The target is an EthD domain-containing protein from Acuticoccus, and the sequence shown may be one domain of it. The binding site comprises a strand and its neighbouring helices and loops.

Target sequence: MITRIGLFDGTIRPGREAAFYAYVWETMLPVWQAFPGLRELDVLTGDSPELGKAYPLVTSFRFDDRAALEAALASPERQTSLEKTRGLLEMFDGRVMHQVLAPLSRP

Starting nanobody (VHH) sequence: QVQLVESGGGLVQAGGSLRLSCAASGFTEGIVVMAWYRQAPGKEREWVAAINTGDDSTRYADSVKGRFTISRDNAKNTVYLQMNSLKPEDTAVYYCNVMKSVSPFKWVAYWGQGTQVTVSA

All structures and outcomes here are computed predictions, not laboratory measurements. Residues are numbered sequentially along each chain, without an antibody scheme.

In the starting model, the binder's CDR3 runs along the target strand, with backbone hydrogen bonds from F105, W107 and A109 to target V43, L41 and R39, respectively. Binder K106 forms salt bridges with target E40 and D42, while CDR1, CDR2 and the framework meet the surrounding surface. Each trial modifies the best design so far.

## Trial 1: R59G and W107F

Predicted affinity after R59G and W107F is greatly reduced. Binder R59, in CDR2, forms a salt bridge with target E77, and binder W107 lies against target W25, L29, Q33, L41 and V43. The variant cannot be placed reliably on the target. Losing the charge, shrinking the ring or both could be responsible, and neither mutation is kept.

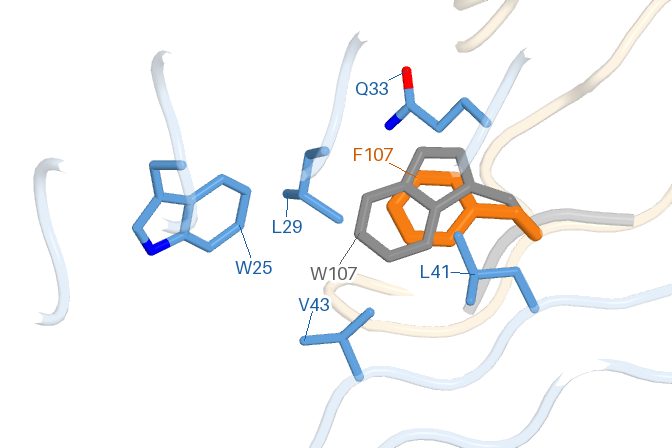
W107F beside target W25, L29, Q33, L41 and V43, with the old side chain gray, the new one orange and target residues blue. Throughout, dashed lines are the polar contacts of just the one model drawn; some don't hold up in repeat predictions, and the text doesn't count them.

## Trial 2: N52S

When N52S is modelled, the complex is stabilized. Neither asparagine nor serine at this CDR2 position makes a persistent contact with the target, so the contacts do not explain the gain. N52S is carried forward.

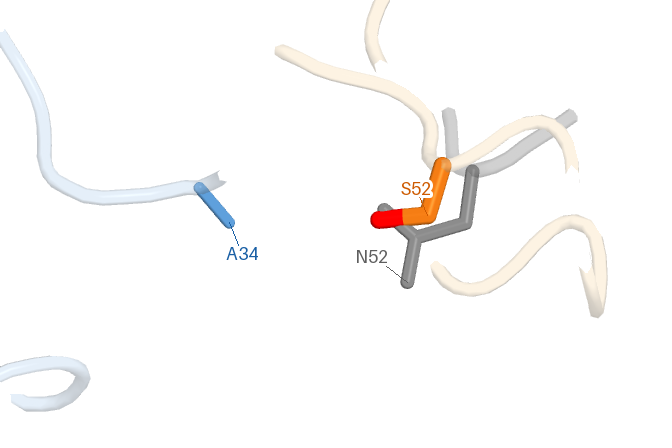
N52S, shown with target A34.

## Trial 3: F105I

The F105I variant shows poorer predicted binding. In CDR3, isoleucine preserves both the backbone hydrogen bond to target V43 and the contact with target L44. The unchanged contacts leave the decline unexplained, and F105 stays.

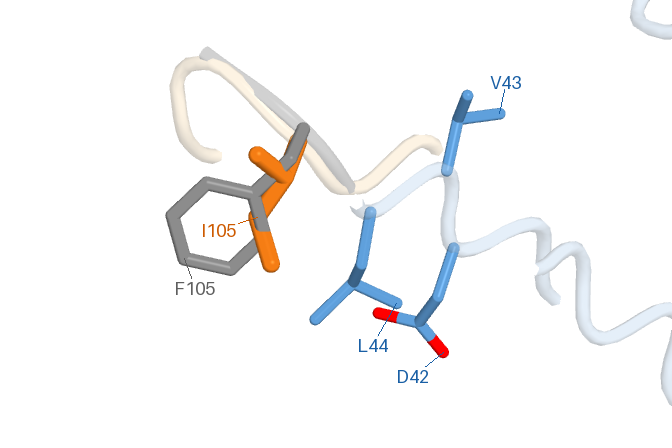
F105I beside target D42, V43 and L44.

## Trial 4: W107F

The W107F substitution is predicted to reduce affinity sharply. The binder's tryptophan covers a largely hydrophobic patch that includes target L29, L41 and V43, whereas phenylalanine yields no dependable complex. This mutation is therefore damaging even with binder R59 intact, probably because the smaller ring cannot replace the broad indole surface. It is discarded.

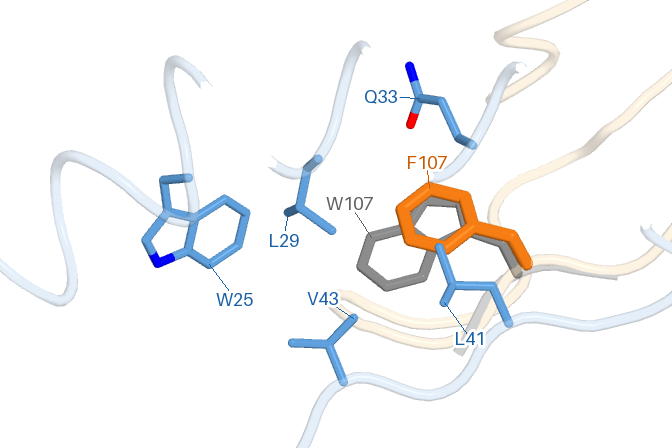
W107F among target W25, L29, Q33, L41 and V43.

## Trial 5: V32T and V33H

Carrying V32T and V33H, the binder is expected to attach much less firmly. Both CDR1 valines touch target Q33, and binder V33 also meets target A34. With the more polar replacements, the binding arrangement becomes uncertain. Small nonpolar groups may suit this helix surface better, but the two effects cannot be separated. Both valines stay.

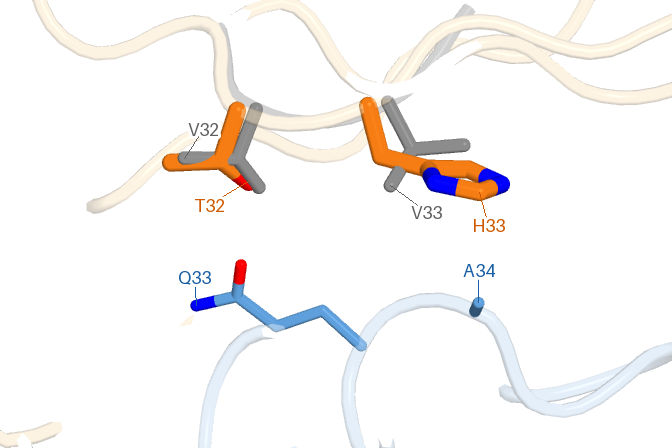
V32T and V33H beside target Q33 and A34.

## Trial 6: V33Y

With V33Y, the nanobody is predicted to be a far weaker binder than the best design so far. The compact CDR1 valine rests against target Q33 and A34, while the tyrosine variant has no well-defined position on the target. A large ring may not fit so close to the helix, and the mutation is dropped.

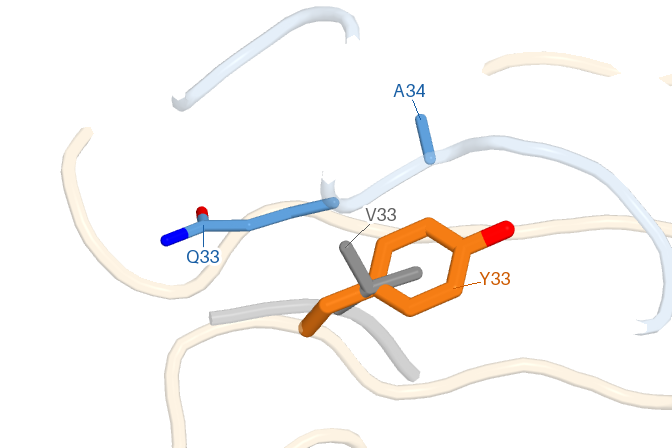
V33Y beside target Q33 and A34.

## Trial 7: M99Q and A109Y

Computed affinity after M99Q and A109Y falls steeply. In CDR3, M99 touches target L38, and A109 sits against target R39 while pairing with its backbone. No reliable complex emerges for the variant. Either an amide beside the leucine or added bulk beside the strand could be unfavorable, and neither mutation is retained.

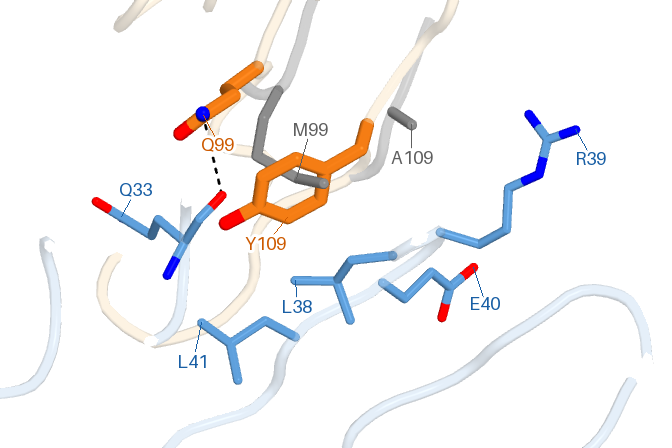
M99Q and A109Y with target Q33, L38, R39, E40 and L41.

## Trial 8: V32I

When V32I is modelled, the complex is strongly destabilized. Binder V32 contacts target Q33, and adding just one methylene group leaves the binder's placement unresolved. Because the side chain remains hydrophobic and branched, limited room at this CDR1 position is a plausible cause. Valine stays.

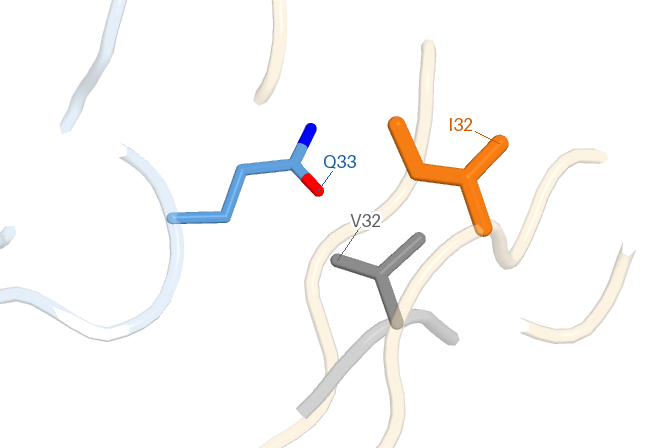
V32I beside target Q33.

## Trial 9: M99F and V108K

The variant with M99F and V108K shows better predicted binding. In CDR3, M99 reaches only target L38, whereas F99 also meets target Q33, E40 and L41. Binder K108 rests against target E40 as the valine does, offering an opposite charge but no modelled salt bridge. Elsewhere, binder F105 shifts from target L44 to W25, and binder V33 loses contact with target A34.

Fuller packing by the ring is a plausible source of the gain, although this trial cannot assign credit to either mutation. Both are carried forward.

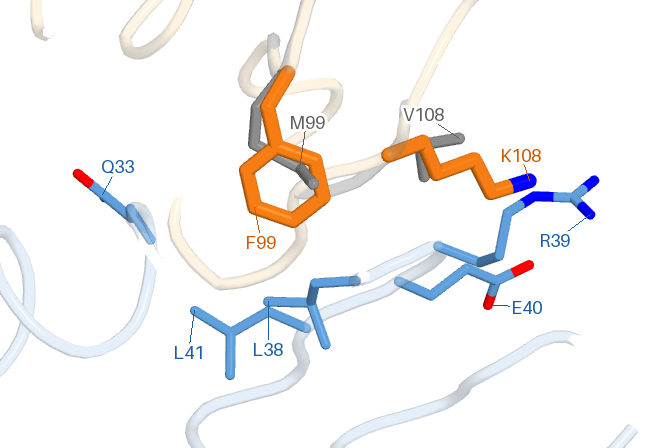
M99F and V108K with target Q33, L38, R39, E40 and L41.

## Trial 10: S52D

The S52D substitution greatly reduces predicted affinity. Binder S52, in CDR2, only grazes target A34, yet the aspartate variant gives no trustworthy binding arrangement. Since serine also outperforms asparagine, this position may favor a small side chain, with a further penalty for a charge partly shielded from water. Serine stays.

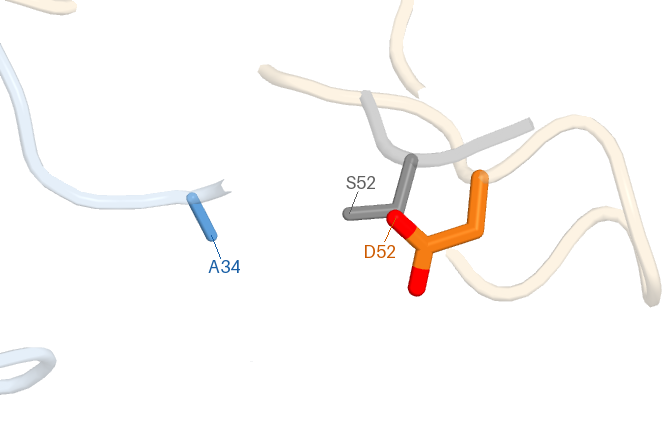
S52D, shown with target A34.

## Trial 11: A109N

Carrying A109N, the binder is expected to hold the target far less firmly. The CDR3 alanine lies against target R39 and shares a backbone hydrogen bond with it, but with asparagine the complex is poorly defined. A larger, polar group may interfere with the close approach of the backbones. The mutation is discarded.

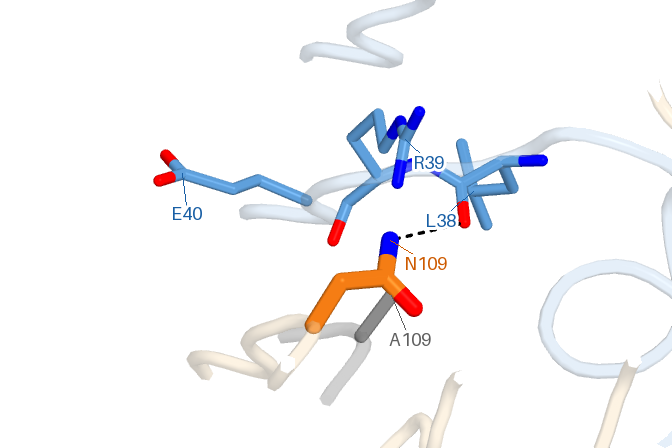
A109N beside target L38, R39 and E40.

## Trial 12: F105Y

With F105Y, the nanobody is predicted to bind about as well as the best design so far. The CDR3 backbone hydrogen bond to target V43 persists, while the residue exchanges contact with target W25 for L44. Neither that exchange nor the added hydroxyl appears to matter much, and the mutation is not adopted.

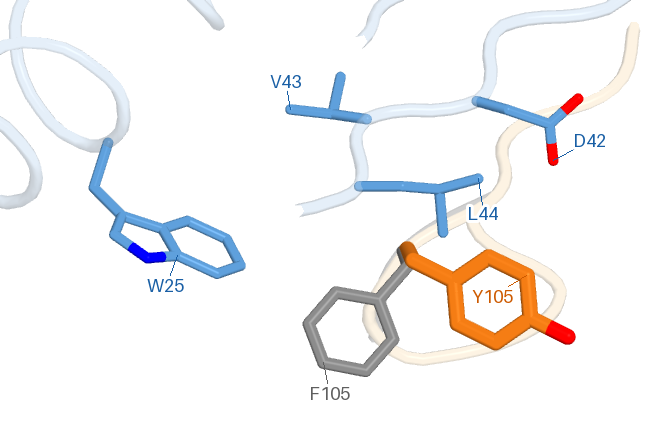
F105Y with target W25, D42, V43 and L44.

## Trial 13: F99W and W107Q

Predicted affinity after F99W and W107Q is much lower. Binder F99 and W107 both contact target Q33 and L41, with the former also reaching target L38 and E40 and the latter target L29 and V43. The variant cannot be positioned with confidence. Losing the indole at 107 is a likely cause, given trial 4, though crowding at 99 may contribute. Neither mutation is kept.

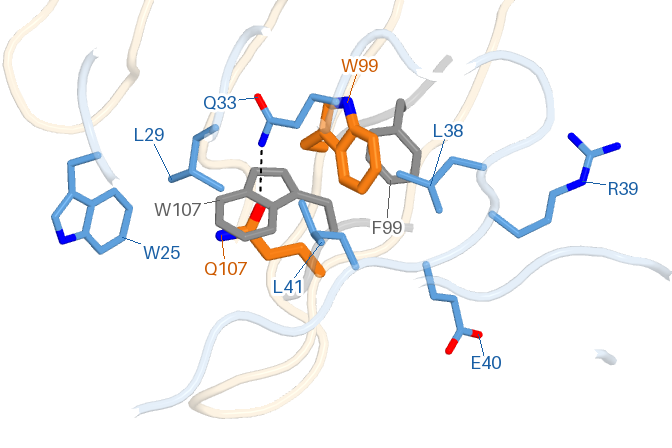
F99W and W107Q with target residues including L29, Q33, L38 and L41.

## Trial 14: F99I

When F99I is modelled, the complex is greatly destabilized. Isoleucine keeps the contact with target L38 but loses those with target Q33, E40 and L41, and binder F105 moves from target W25 back to L44. Hydrophobicity alone seems insufficient here, since the flat ring spans a surface that neither isoleucine nor methionine covers. F99 stays.

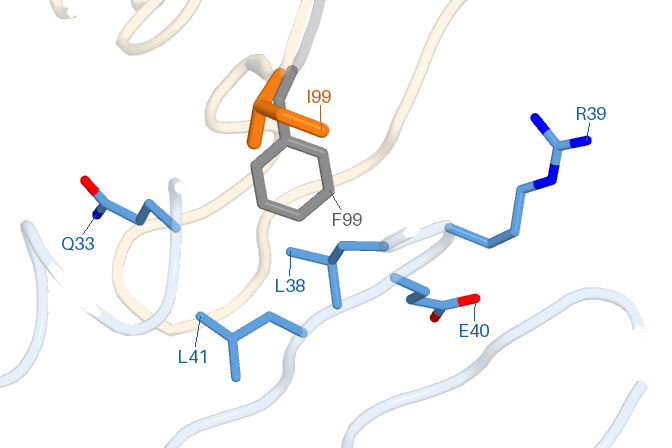
F99I with target Q33, L38, R39, E40 and L41.

## Trial 15: W107F and K108L

Together, W107F and K108L are predicted to reduce affinity severely. Binder W107 covers target L29, Q33, L41 and V43, and binder K108 adjoins target E40, but the variant has no reliable bound structure. W107F alone causes a similar loss in trial 4, so little can be inferred about K108L. Both are discarded.

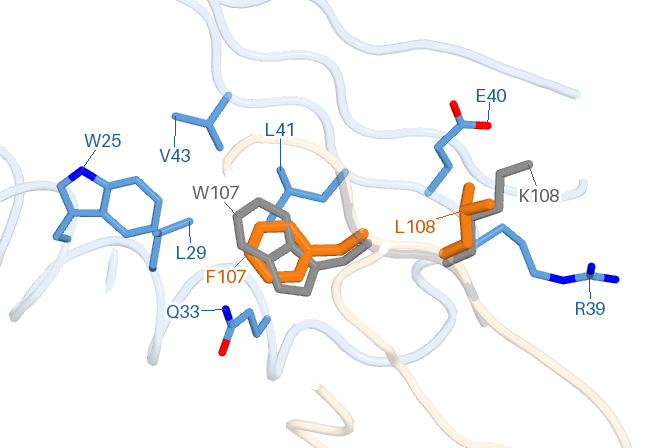
W107F and K108L with target residues including L29, Q33, E40, L41 and V43.

## Trial 16: F105G

Carrying F105G, the binder is expected to attach more firmly. Glycine gives up the contact with target W25 but keeps the backbone hydrogen bond to target V43, and no new contact accounts for the gain. With tyrosine neutral and isoleucine unfavorable, one interpretation is that this CDR3 position works mainly through its backbone, which glycine frees and a β-branched residue restricts. F105G is carried forward.

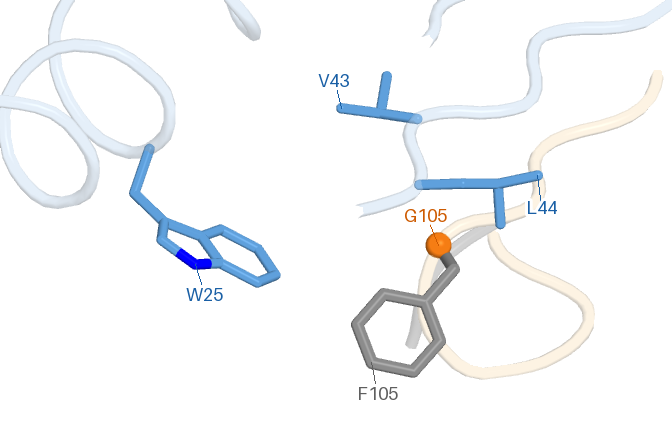
F105G with target W25, V43 and L44.

## Trial 17: G105F and K108L

With G105F and K108L, the nanobody is predicted to bind far more weakly than the best design so far. The restored phenylalanine keeps the backbone bond to target V43 and adds contact with target L44, while leucine, like lysine, touches target E40. Undoing F105G probably explains part of the loss, and removing a positive charge beside the glutamate may add to it. Neither mutation is kept.

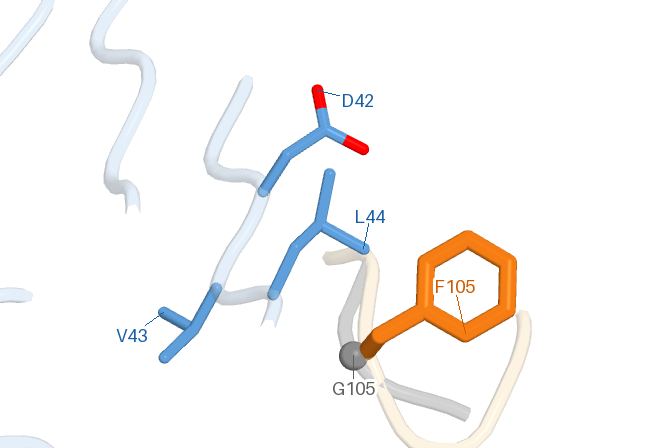
G105F beside target D42, V43 and L44.

## Final design

The best design overall carries N52S, M99F, F105G and V108K. Its interface is modelled with confidence, and its predicted binding is far better than that of the starting nanobody.

Final sequence: QVQLVESGGGLVQAGGSLRLSCAASGFTEGIVVMAWYRQAPGKEREWVAAISTGDDSTRYADSVKGRFTISRDNAKNTVYLQMNSLKPEDTAVYYCNVFKSVSPGKWKAYWGQGTQVTVSA

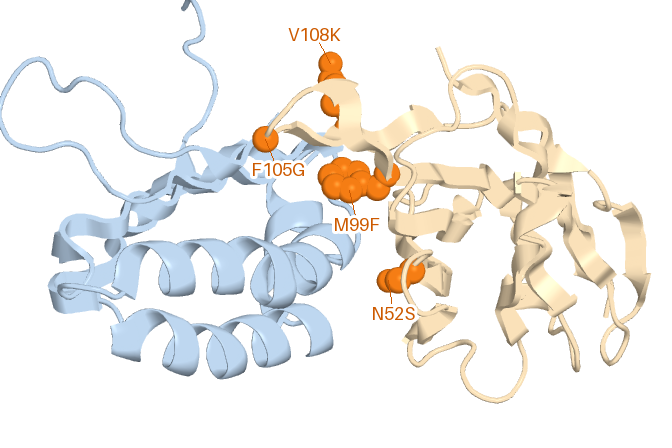
The final complex, with the target pale blue, the binder pale orange and side chains that differ from the start as orange spheres.

## What the target wants from a binder

The predictions favor a CDR3 that pairs with the target strand through the backbone at binder positions 105, 107 and 109. Among the residues tried, they prefer glycine at 105, tryptophan at 107 over target L29, L41 and V43, and alanine at 109. Binder position 99 does best with phenylalanine, which spans the target's helix and strand. Lysines at binder 106 and 108 complement the strand's acidic residues, although 106 is never varied and 108 never varied alone.

Around this core, the predictions favor compact valines at binder 32 and 33 and a small, neutral serine at 52. The salt bridge from binder R59 to target E77 persists, as do the contacts of framework Y37 and W47 with target G37 and P36, but their individual contributions are untested. The changes to avoid in the binder are replacing W107, placing isoleucine at 99 or 105, introducing aspartate at 52, and enlarging the side chains at 32, 33 or 109.